# Reshaping a nanobody against a DUF2442 domain-containing protein

Our target is a DUF2442 domain-containing protein from Pseudomonadota.

Target sequence: MNHTITECRAEGNYTLWLRFDDGLEGRVYLGDLVSTMSYSAISDEATFSRVAIDPVSNAVTWGGGINLDPELLYRDLATKSQAALH

Starting nanobody, numbered sequentially: EVQVVESGGGLVQPGGSLRLSCAASGFSFSFSDVSIAWYRQAPGNQHERVAIILNDGSTEYRDSVKGRFTISRDNAKNTGYLQMNSLKSEDTAVYYCATNGRDPEDPPTYKLYWGQGTQVTVSS

A model of the two together, with the target as the first chain:
């Protein structure tokens, strides 16, 4: 089942605020991800802050093929909302 | 204030047709610069996107509606349309028009703007 991101903004410390179409909302920390080679291009905070949503795929994107799957973000947020993202 | 209003829903028999309209106003961005999408939600289900038309006119459709639904836009009227043909009972849902933009907050926030929806019921 696909979930649609309805709000997205970058916050400090490599954190995204997200809201989905079913009302799930919260913050996802991406600091570990941006430390990897594949995502190092967005480790610059000014670049990270230019996050957008692809209107076709609904992916979180920074352009240049740097994308995050909304379903994986949803699962991460839903799992962590019980433990950490309050 | 951004306002999106859907219309054109109704009750039809299977195999029938409806044309939905999406009127948009109150936004600070040009309507020609955004995508227009149609979503639907049946009771107890999540929203699903059935069609999208981008600012360059390119379109994509959910597999279950391909060949039956046609999305279009008239940028001079700030209006999107969904032509629905060969309707099936499974198409029964509230249909929502969505357009996207960046709320000028600090930091800027991407938002998807929805209307109140228009009911489509396909029943014999």

Every structure and binding change here comes from computational prediction, with nothing measured in the lab.

## CDR2 and the far end of CDR3

We begin with proline in place of the binder's Ile52, in CDR2, and valine in place of its Thr109, in CDR3. The old residues rest against target Pro55 and Arg9, respectively. If these swaps go ahead, the running best, our starting design, is predicted to be roughly matched, so we keep it. Pro52 shifts to target Val56, while Val109 stays on target Arg9, suggesting that the threonine hydroxyl is dispensable.

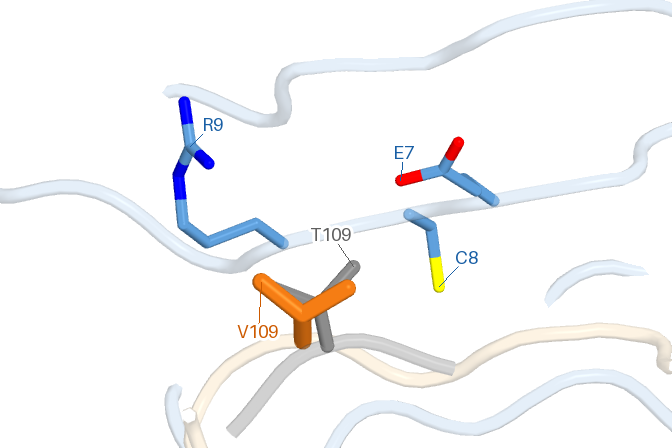
Valine (orange) in place of Thr109 (gray), with target Glu7, Cys8 and Arg9 in blue. Here and below, any dashes link polar atoms that lie close in one sampled model; the description keeps to bonds found in a majority of the models.

Next come isoleucine in place of Thr109 and serine in place of Tyr110. The threonine touches target Arg9; the tyrosine lies against target Ile53 and hydrogen-bonds, backbone to backbone, with target Cys8. With both swaps in place, the modeled binder appears to underperform the running best. Its placement is uncertain, but losing the aromatic ring may cost hydrophobic packing.

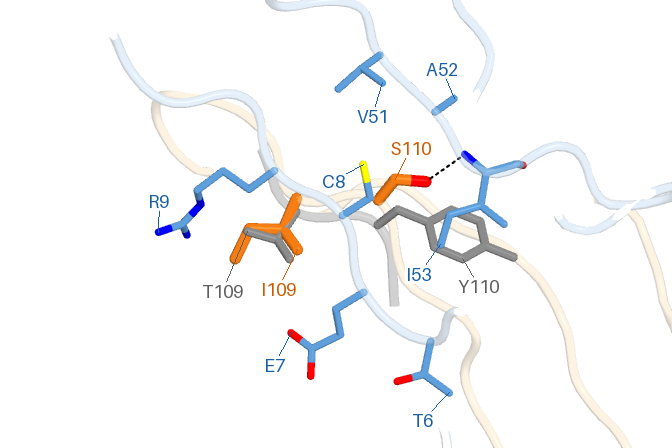
Serine in place of Tyr110 and isoleucine in place of Thr109, near target Cys8, Arg9 and Ile53.

Now take alanine in place of Glu60, which grazes target Val56, and tyrosine in place of Lys111, which lies against target Glu7. The predicted binding verdict is unfavorable. No reliable complex emerges, though a positive lysine plausibly suits that acidic neighbor better than tyrosine does.

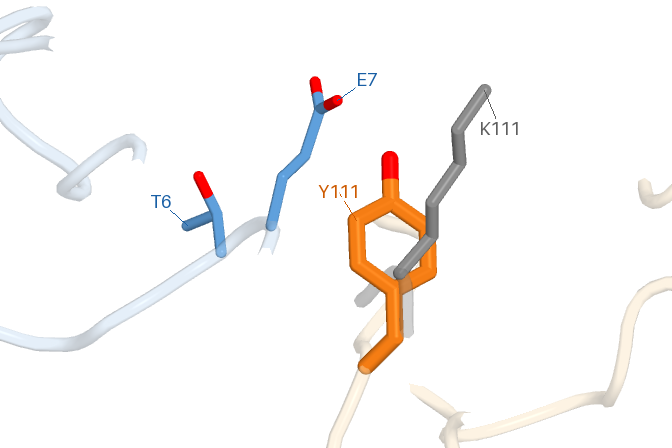
Tyrosine in place of Lys111, with target Thr6 and Glu7.

Here we examine tyrosine in place of Pro108, which skims target Cys8 and Arg9, and glutamate in place of Thr109, which leans on that arginine. Predicted binding is greatly diminished. The new contacts are unresolved, so we cannot say whether the bulky ring or the acid is responsible. Offering the arginine an opposite charge is apparently not enough.

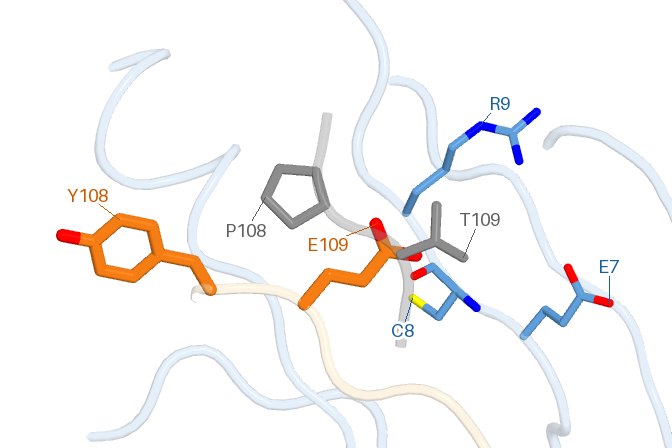
Tyrosine in place of Pro108 and glutamate in place of Thr109, with target Glu7, Cys8 and Arg9.

Our next variant puts glycine in place of Glu60, at the fringe of target Val56, and serine in place of Tyr110, the partner of target Cys8 and Ile53. It is expected to bind more weakly than the running best. We have no dependable geometry; the recurring serine is a suspect, but glycine could also loosen CDR2.

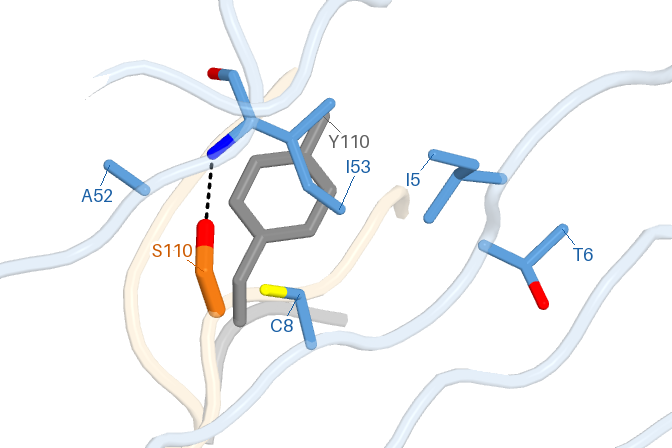
Serine in place of Tyr110, near target Cys8, Ala52 and Ile53.

Consider phenylalanine in place of Lys111, beside target Glu7, and arginine in place of Leu112, which both presses against target Thr6 and pairs with its backbone. The modeling suggests that these swaps greatly loosen binding versus the running best. The binder finds no convincing position, perhaps because reversing the order of charged and hydrophobic side chains mismatches this target strand.

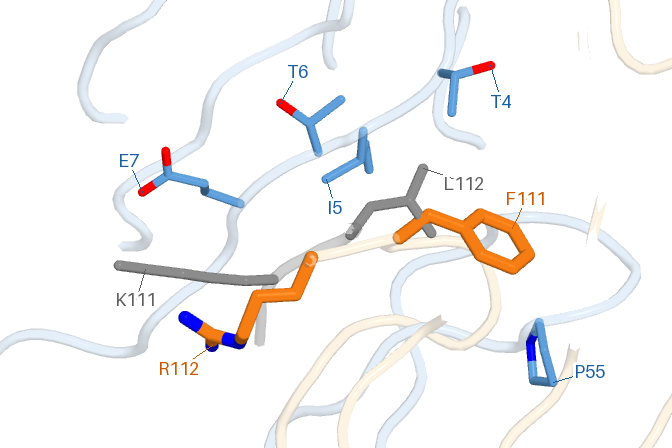
Arginine in place of Leu112 and phenylalanine in place of Lys111, near target Thr6 and Glu7.

What about glycine in place of Glu60 together with phenylalanine in place of Lys111? The originals brush target Val56 and rest on target Glu7, respectively. If this pair goes ahead, the running best is predicted to remain the better binder. Contacts cannot be assigned, but another setback with an aromatic residue at 111 hints that the lysine matters.

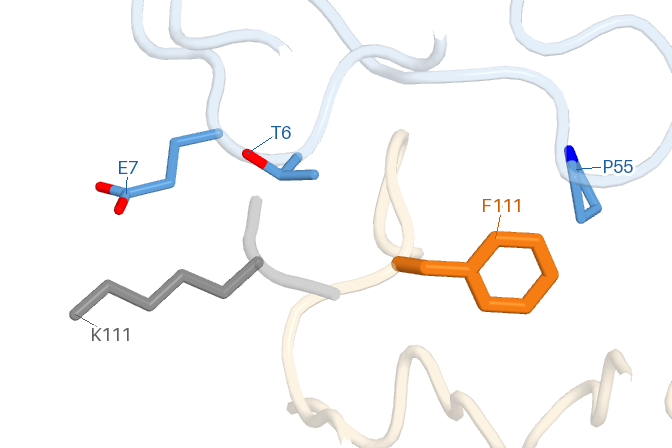
Phenylalanine in place of Lys111, with target Thr6, Glu7 and Pro55.

## The target's Pro55 loop and the binder's CDR3 prolines

We turn to glycine in place of Ser35, a CDR1 residue just reaching target Pro55, and tyrosine in place of Leu54, which covers target Pro55 and Val56. With these in place, the binder is predicted to fall far short of the running best. Lacking a trustworthy arrangement, we can only guess that tyrosine crowds the loop or glycine weakens the support beneath it.

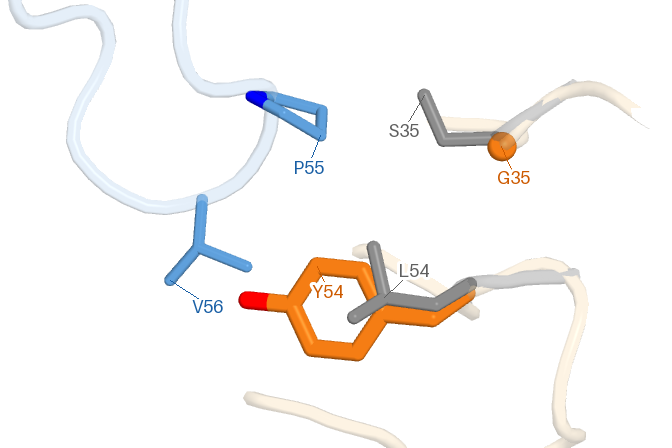
Tyrosine in place of Leu54 and glycine in place of Ser35, with target Pro55 and Val56.

Back in CDR3, we have tryptophan in place of Pro108, lightly touching target Cys8 and Arg9, and methionine in place of Tyr110, which engages target Cys8 and Ile53. The computed verdict on binding is unfavorable, and the binding mode is unclear. Tryptophan may be too large here, or flexible methionine a poor substitute for a flat ring.

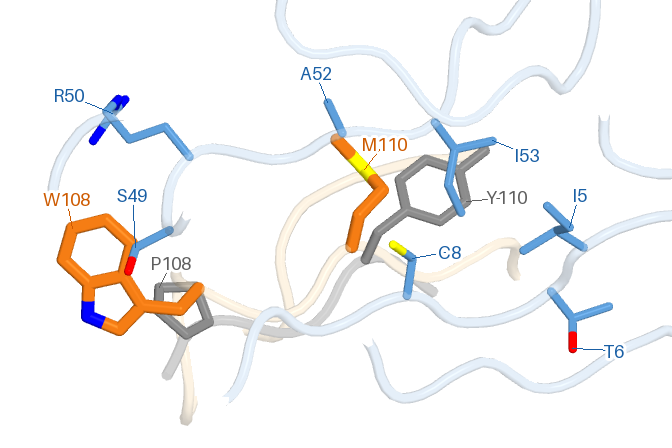
Methionine in place of Tyr110 and tryptophan in place of Pro108, near target Cys8, Ser49 and Ile53.

Now we examine aspartate in place of Pro104, which has no lasting target contact, and alanine in place of Pro107, which sits against target Arg9. Predicted binding is greatly enhanced, and both swaps enter the running best.

Neither new residue holds a steady contact with the target. Instead, in the binder's framework, Gln46 gains packing and a hydrogen bond with target His3, and His47 settles against target Asp21. Meanwhile, binder Leu54 leaves target Pro55, and binder Thr109 leaves target Arg9. Proline restricts the backbone, so its removal may let CDR3 relax and the whole binder seat differently. Local contacts don't explain the gain, and we cannot credit either swap alone.

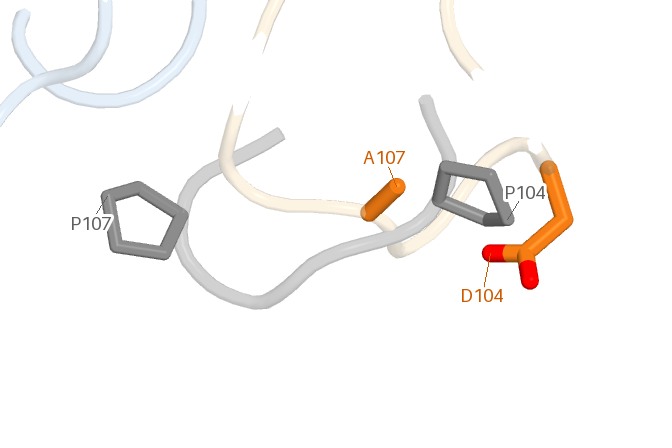
Alanine in place of Pro107 and aspartate in place of Pro104.

On that background come isoleucine in place of Glu60 and serine in place of Pro108. The glutamate only grazes target Val56, as the proline does target Cys8 and Arg9. This variant is expected to bind more strongly than the running best, and we carry both swaps forward.

Ile60 now packs against target Val56, a natural hydrophobic match. Ser108 pairs backbone to backbone with target Ala10, hydrogen-bonds further to that backbone, and touches target Ser49. Binder Thr109 also regains target Arg9. Unlike proline, serine has a backbone NH and a hydroxyl, so it probably extends the pairing along the target strand. Either swap, or both, could be responsible.

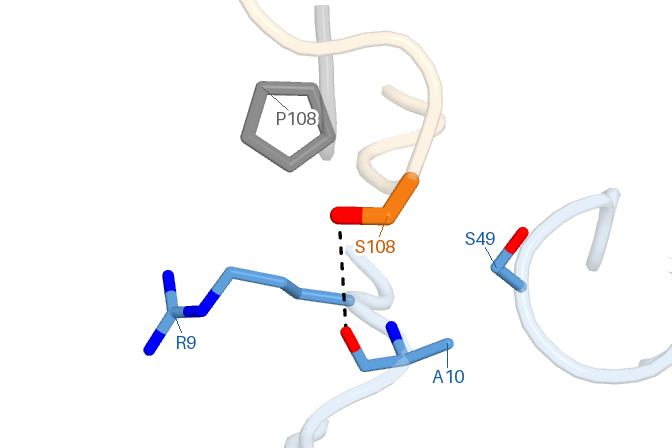
Serine in place of Pro108, with target Arg9, Ala10 and Ser49.

## Around the target's Ser49 to Val56 stretch

Next is arginine in place of Ser35, now resting on target Pro55, with lysine in place of Arg102. Binder Arg102 hydrogen-bonds to the backbone of target Arg50 and Val51, and lies against Arg50 despite their like charges. The modeling suggests that this pair sharply loosens binding, leaving no credible placement. Position 35 may lack room for arginine, and lysine may be unable to reproduce the bridging hydrogen bonds.

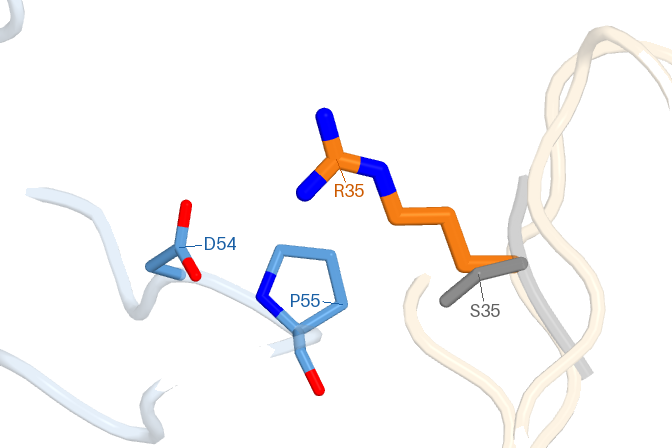
Arginine in place of Ser35, with target Asp54 and Pro55.

Suppose we put glycine in place of Ser108, which holds target Ala10 and Ser49, and serine in place of Tyr110, which now meets target Cys8, Ala52 and Ile53. If these swaps go ahead, the running best is predicted to be much the better binder. Both backbone pairings survive, and Ser110 keeps its neighbors, even adding a hydrogen bond to the backbone of target Ile53. But position 108 loses its extra bond and its contact with target Ser49, while binder Arg102 loses its bond to target Arg50. Backbone pairing seems to need support from suitable side chains.

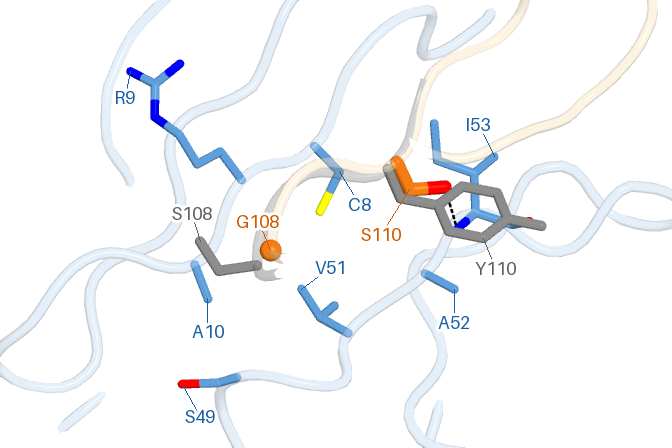
Serine in place of Tyr110 and glycine in place of Ser108, near target Cys8, Ala10, Ser49 and Ile53.

Then we try isoleucine in place of Arg102, the link to target Arg50 and Val51, and arginine in place of Tyr110, over target Ala52 and Ile53. With these in place, the modeled binder appears to underperform the running best by a wide margin. Its orientation is uncertain, but isoleucine's side chain cannot donate hydrogen bonds, and arginine probably suits that nonpolar patch poorly.

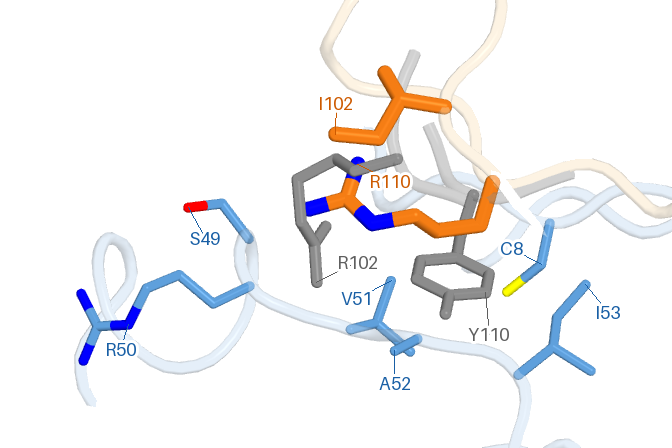
Arginine in place of Tyr110 and isoleucine in place of Arg102, near target Arg50, Val51, Ala52 and Ile53.

Now look at valine in place of Leu54, which contacts target Val56, and alanine in place of Ser108, at target Ala10 and Ser49. The predicted binding verdict is unfavorable. The shorter Val54 hardly reaches target Val56. Ala108 retains the backbone pairing and nestles against target Ala10, but gives up the extra hydrogen bond and the contact with target Ser49. Both the leucine's reach and the serine's hydroxyl may count.

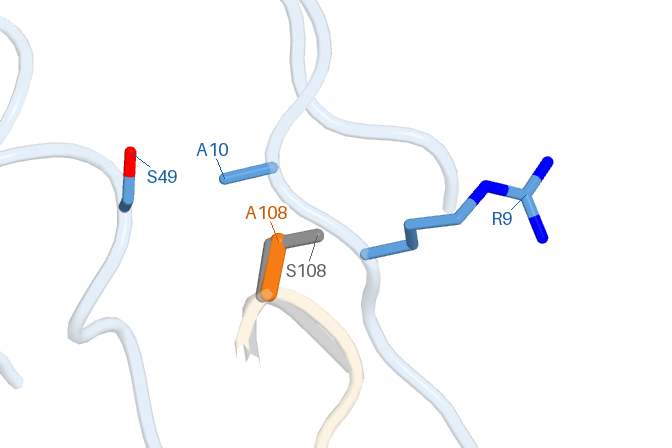
Alanine in place of Ser108, with target Arg9, Ala10 and Ser49.

Here we examine threonine in place of Ser35, against target Pro55, and isoleucine in place of Lys111, against target Glu7. Computed binding is severely diminished. There is no firm structure to inspect, but threonine's methyl may crowd the proline, and isoleucine removes a likely charge attraction.

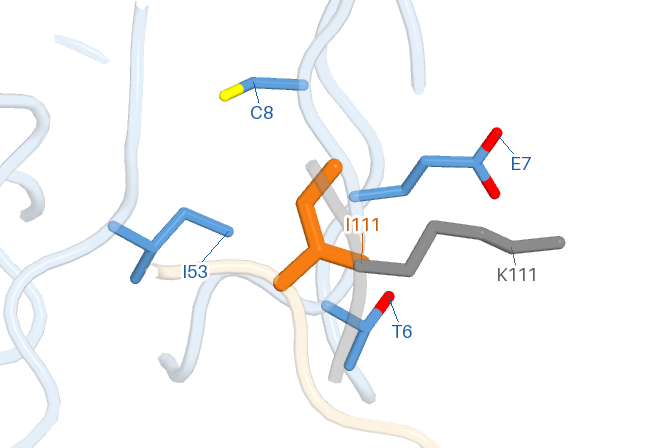
Isoleucine in place of Lys111, near target Thr6, Glu7 and Cys8.

Take proline in place of Ile52, on target Pro55, and tyrosine in place of Arg102, bonded to target Arg50 and Val51. This variant is expected to bind far more weakly than the running best. Pro52 moves to target Val56, and binder Leu54 picks up target Pro55. Tyr102 keeps the hydrogen bonds but shifts its packing to target Val51, while binder Ser108 loses its extra bond to target Ala10. Since Pro52 was tolerated earlier, albeit in another background, suspicion falls on Tyr102. The contacts explain little of so large a drop.

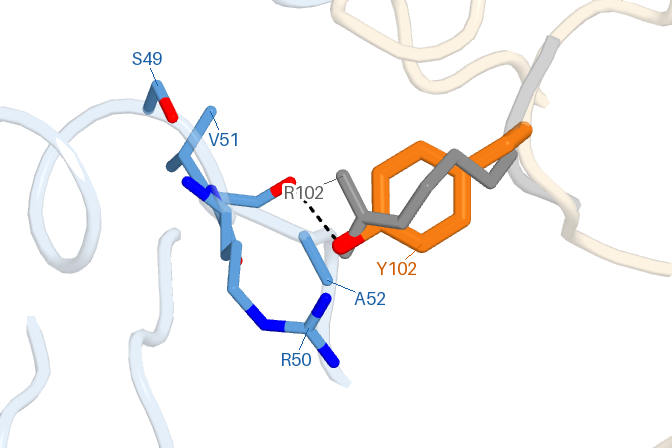
Tyrosine in place of Arg102, with target Ser49, Arg50, Val51 and Ala52.

## The interface as a whole

The overall best design has isoleucine in place of Glu60, aspartate in place of Pro104, alanine in place of Pro107 and serine in place of Pro108. It is predicted to bind far better than the start, with a confidently modeled interface.

Final sequence: EVQVVESGGGLVQPGGSLRLSCAASGFSFSFSDVSIAWYRQAPGNQHERVAIILNDGSTIYRDSVKGRFTISRDNAKNTGYLQMNSLKSEDTAVYYCATNGRDDEDASTYKLYWGQGTQVTVSS

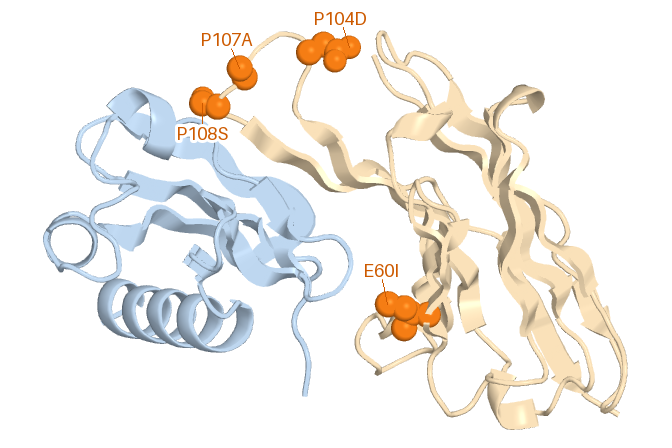
The final complex, with the target pale blue, the binder pale orange and the changed side chains as orange spheres.

So what does this target want? The predictions favor a CDR3 that pairs with its strand, with binder positions 108, 110 and 112 meeting the backbone of target Ala10, Cys8 and Thr6. Because swaps came in pairs, individual preferences remain inferences. They point to a small hydroxyl side chain at 108, tyrosine at 110 over target Ala52 and Ile53, lysine at 111 beside target Glu7, and leucine at 112. They also favor arginine at 102, reaching the backbone of target Arg50 and Val51.

Around target Pro55 and Val56, the predictions favor a small serine at binder position 35 and aliphatic side chains at 52, 54 and 60. The framework contributes too, although it was never varied: binder Arg49 hydrogen-bonds to that loop, Gln46 and His47 engage target His3 and Asp21, and binder Trp114 covers target Thr6 and Asp21.

The predictions argue against keeping the full set of CDR3 prolines, placing bulky rings at 54 or 108, trading away the ring at 110, and replacing the binder's Arg102 or Lys111.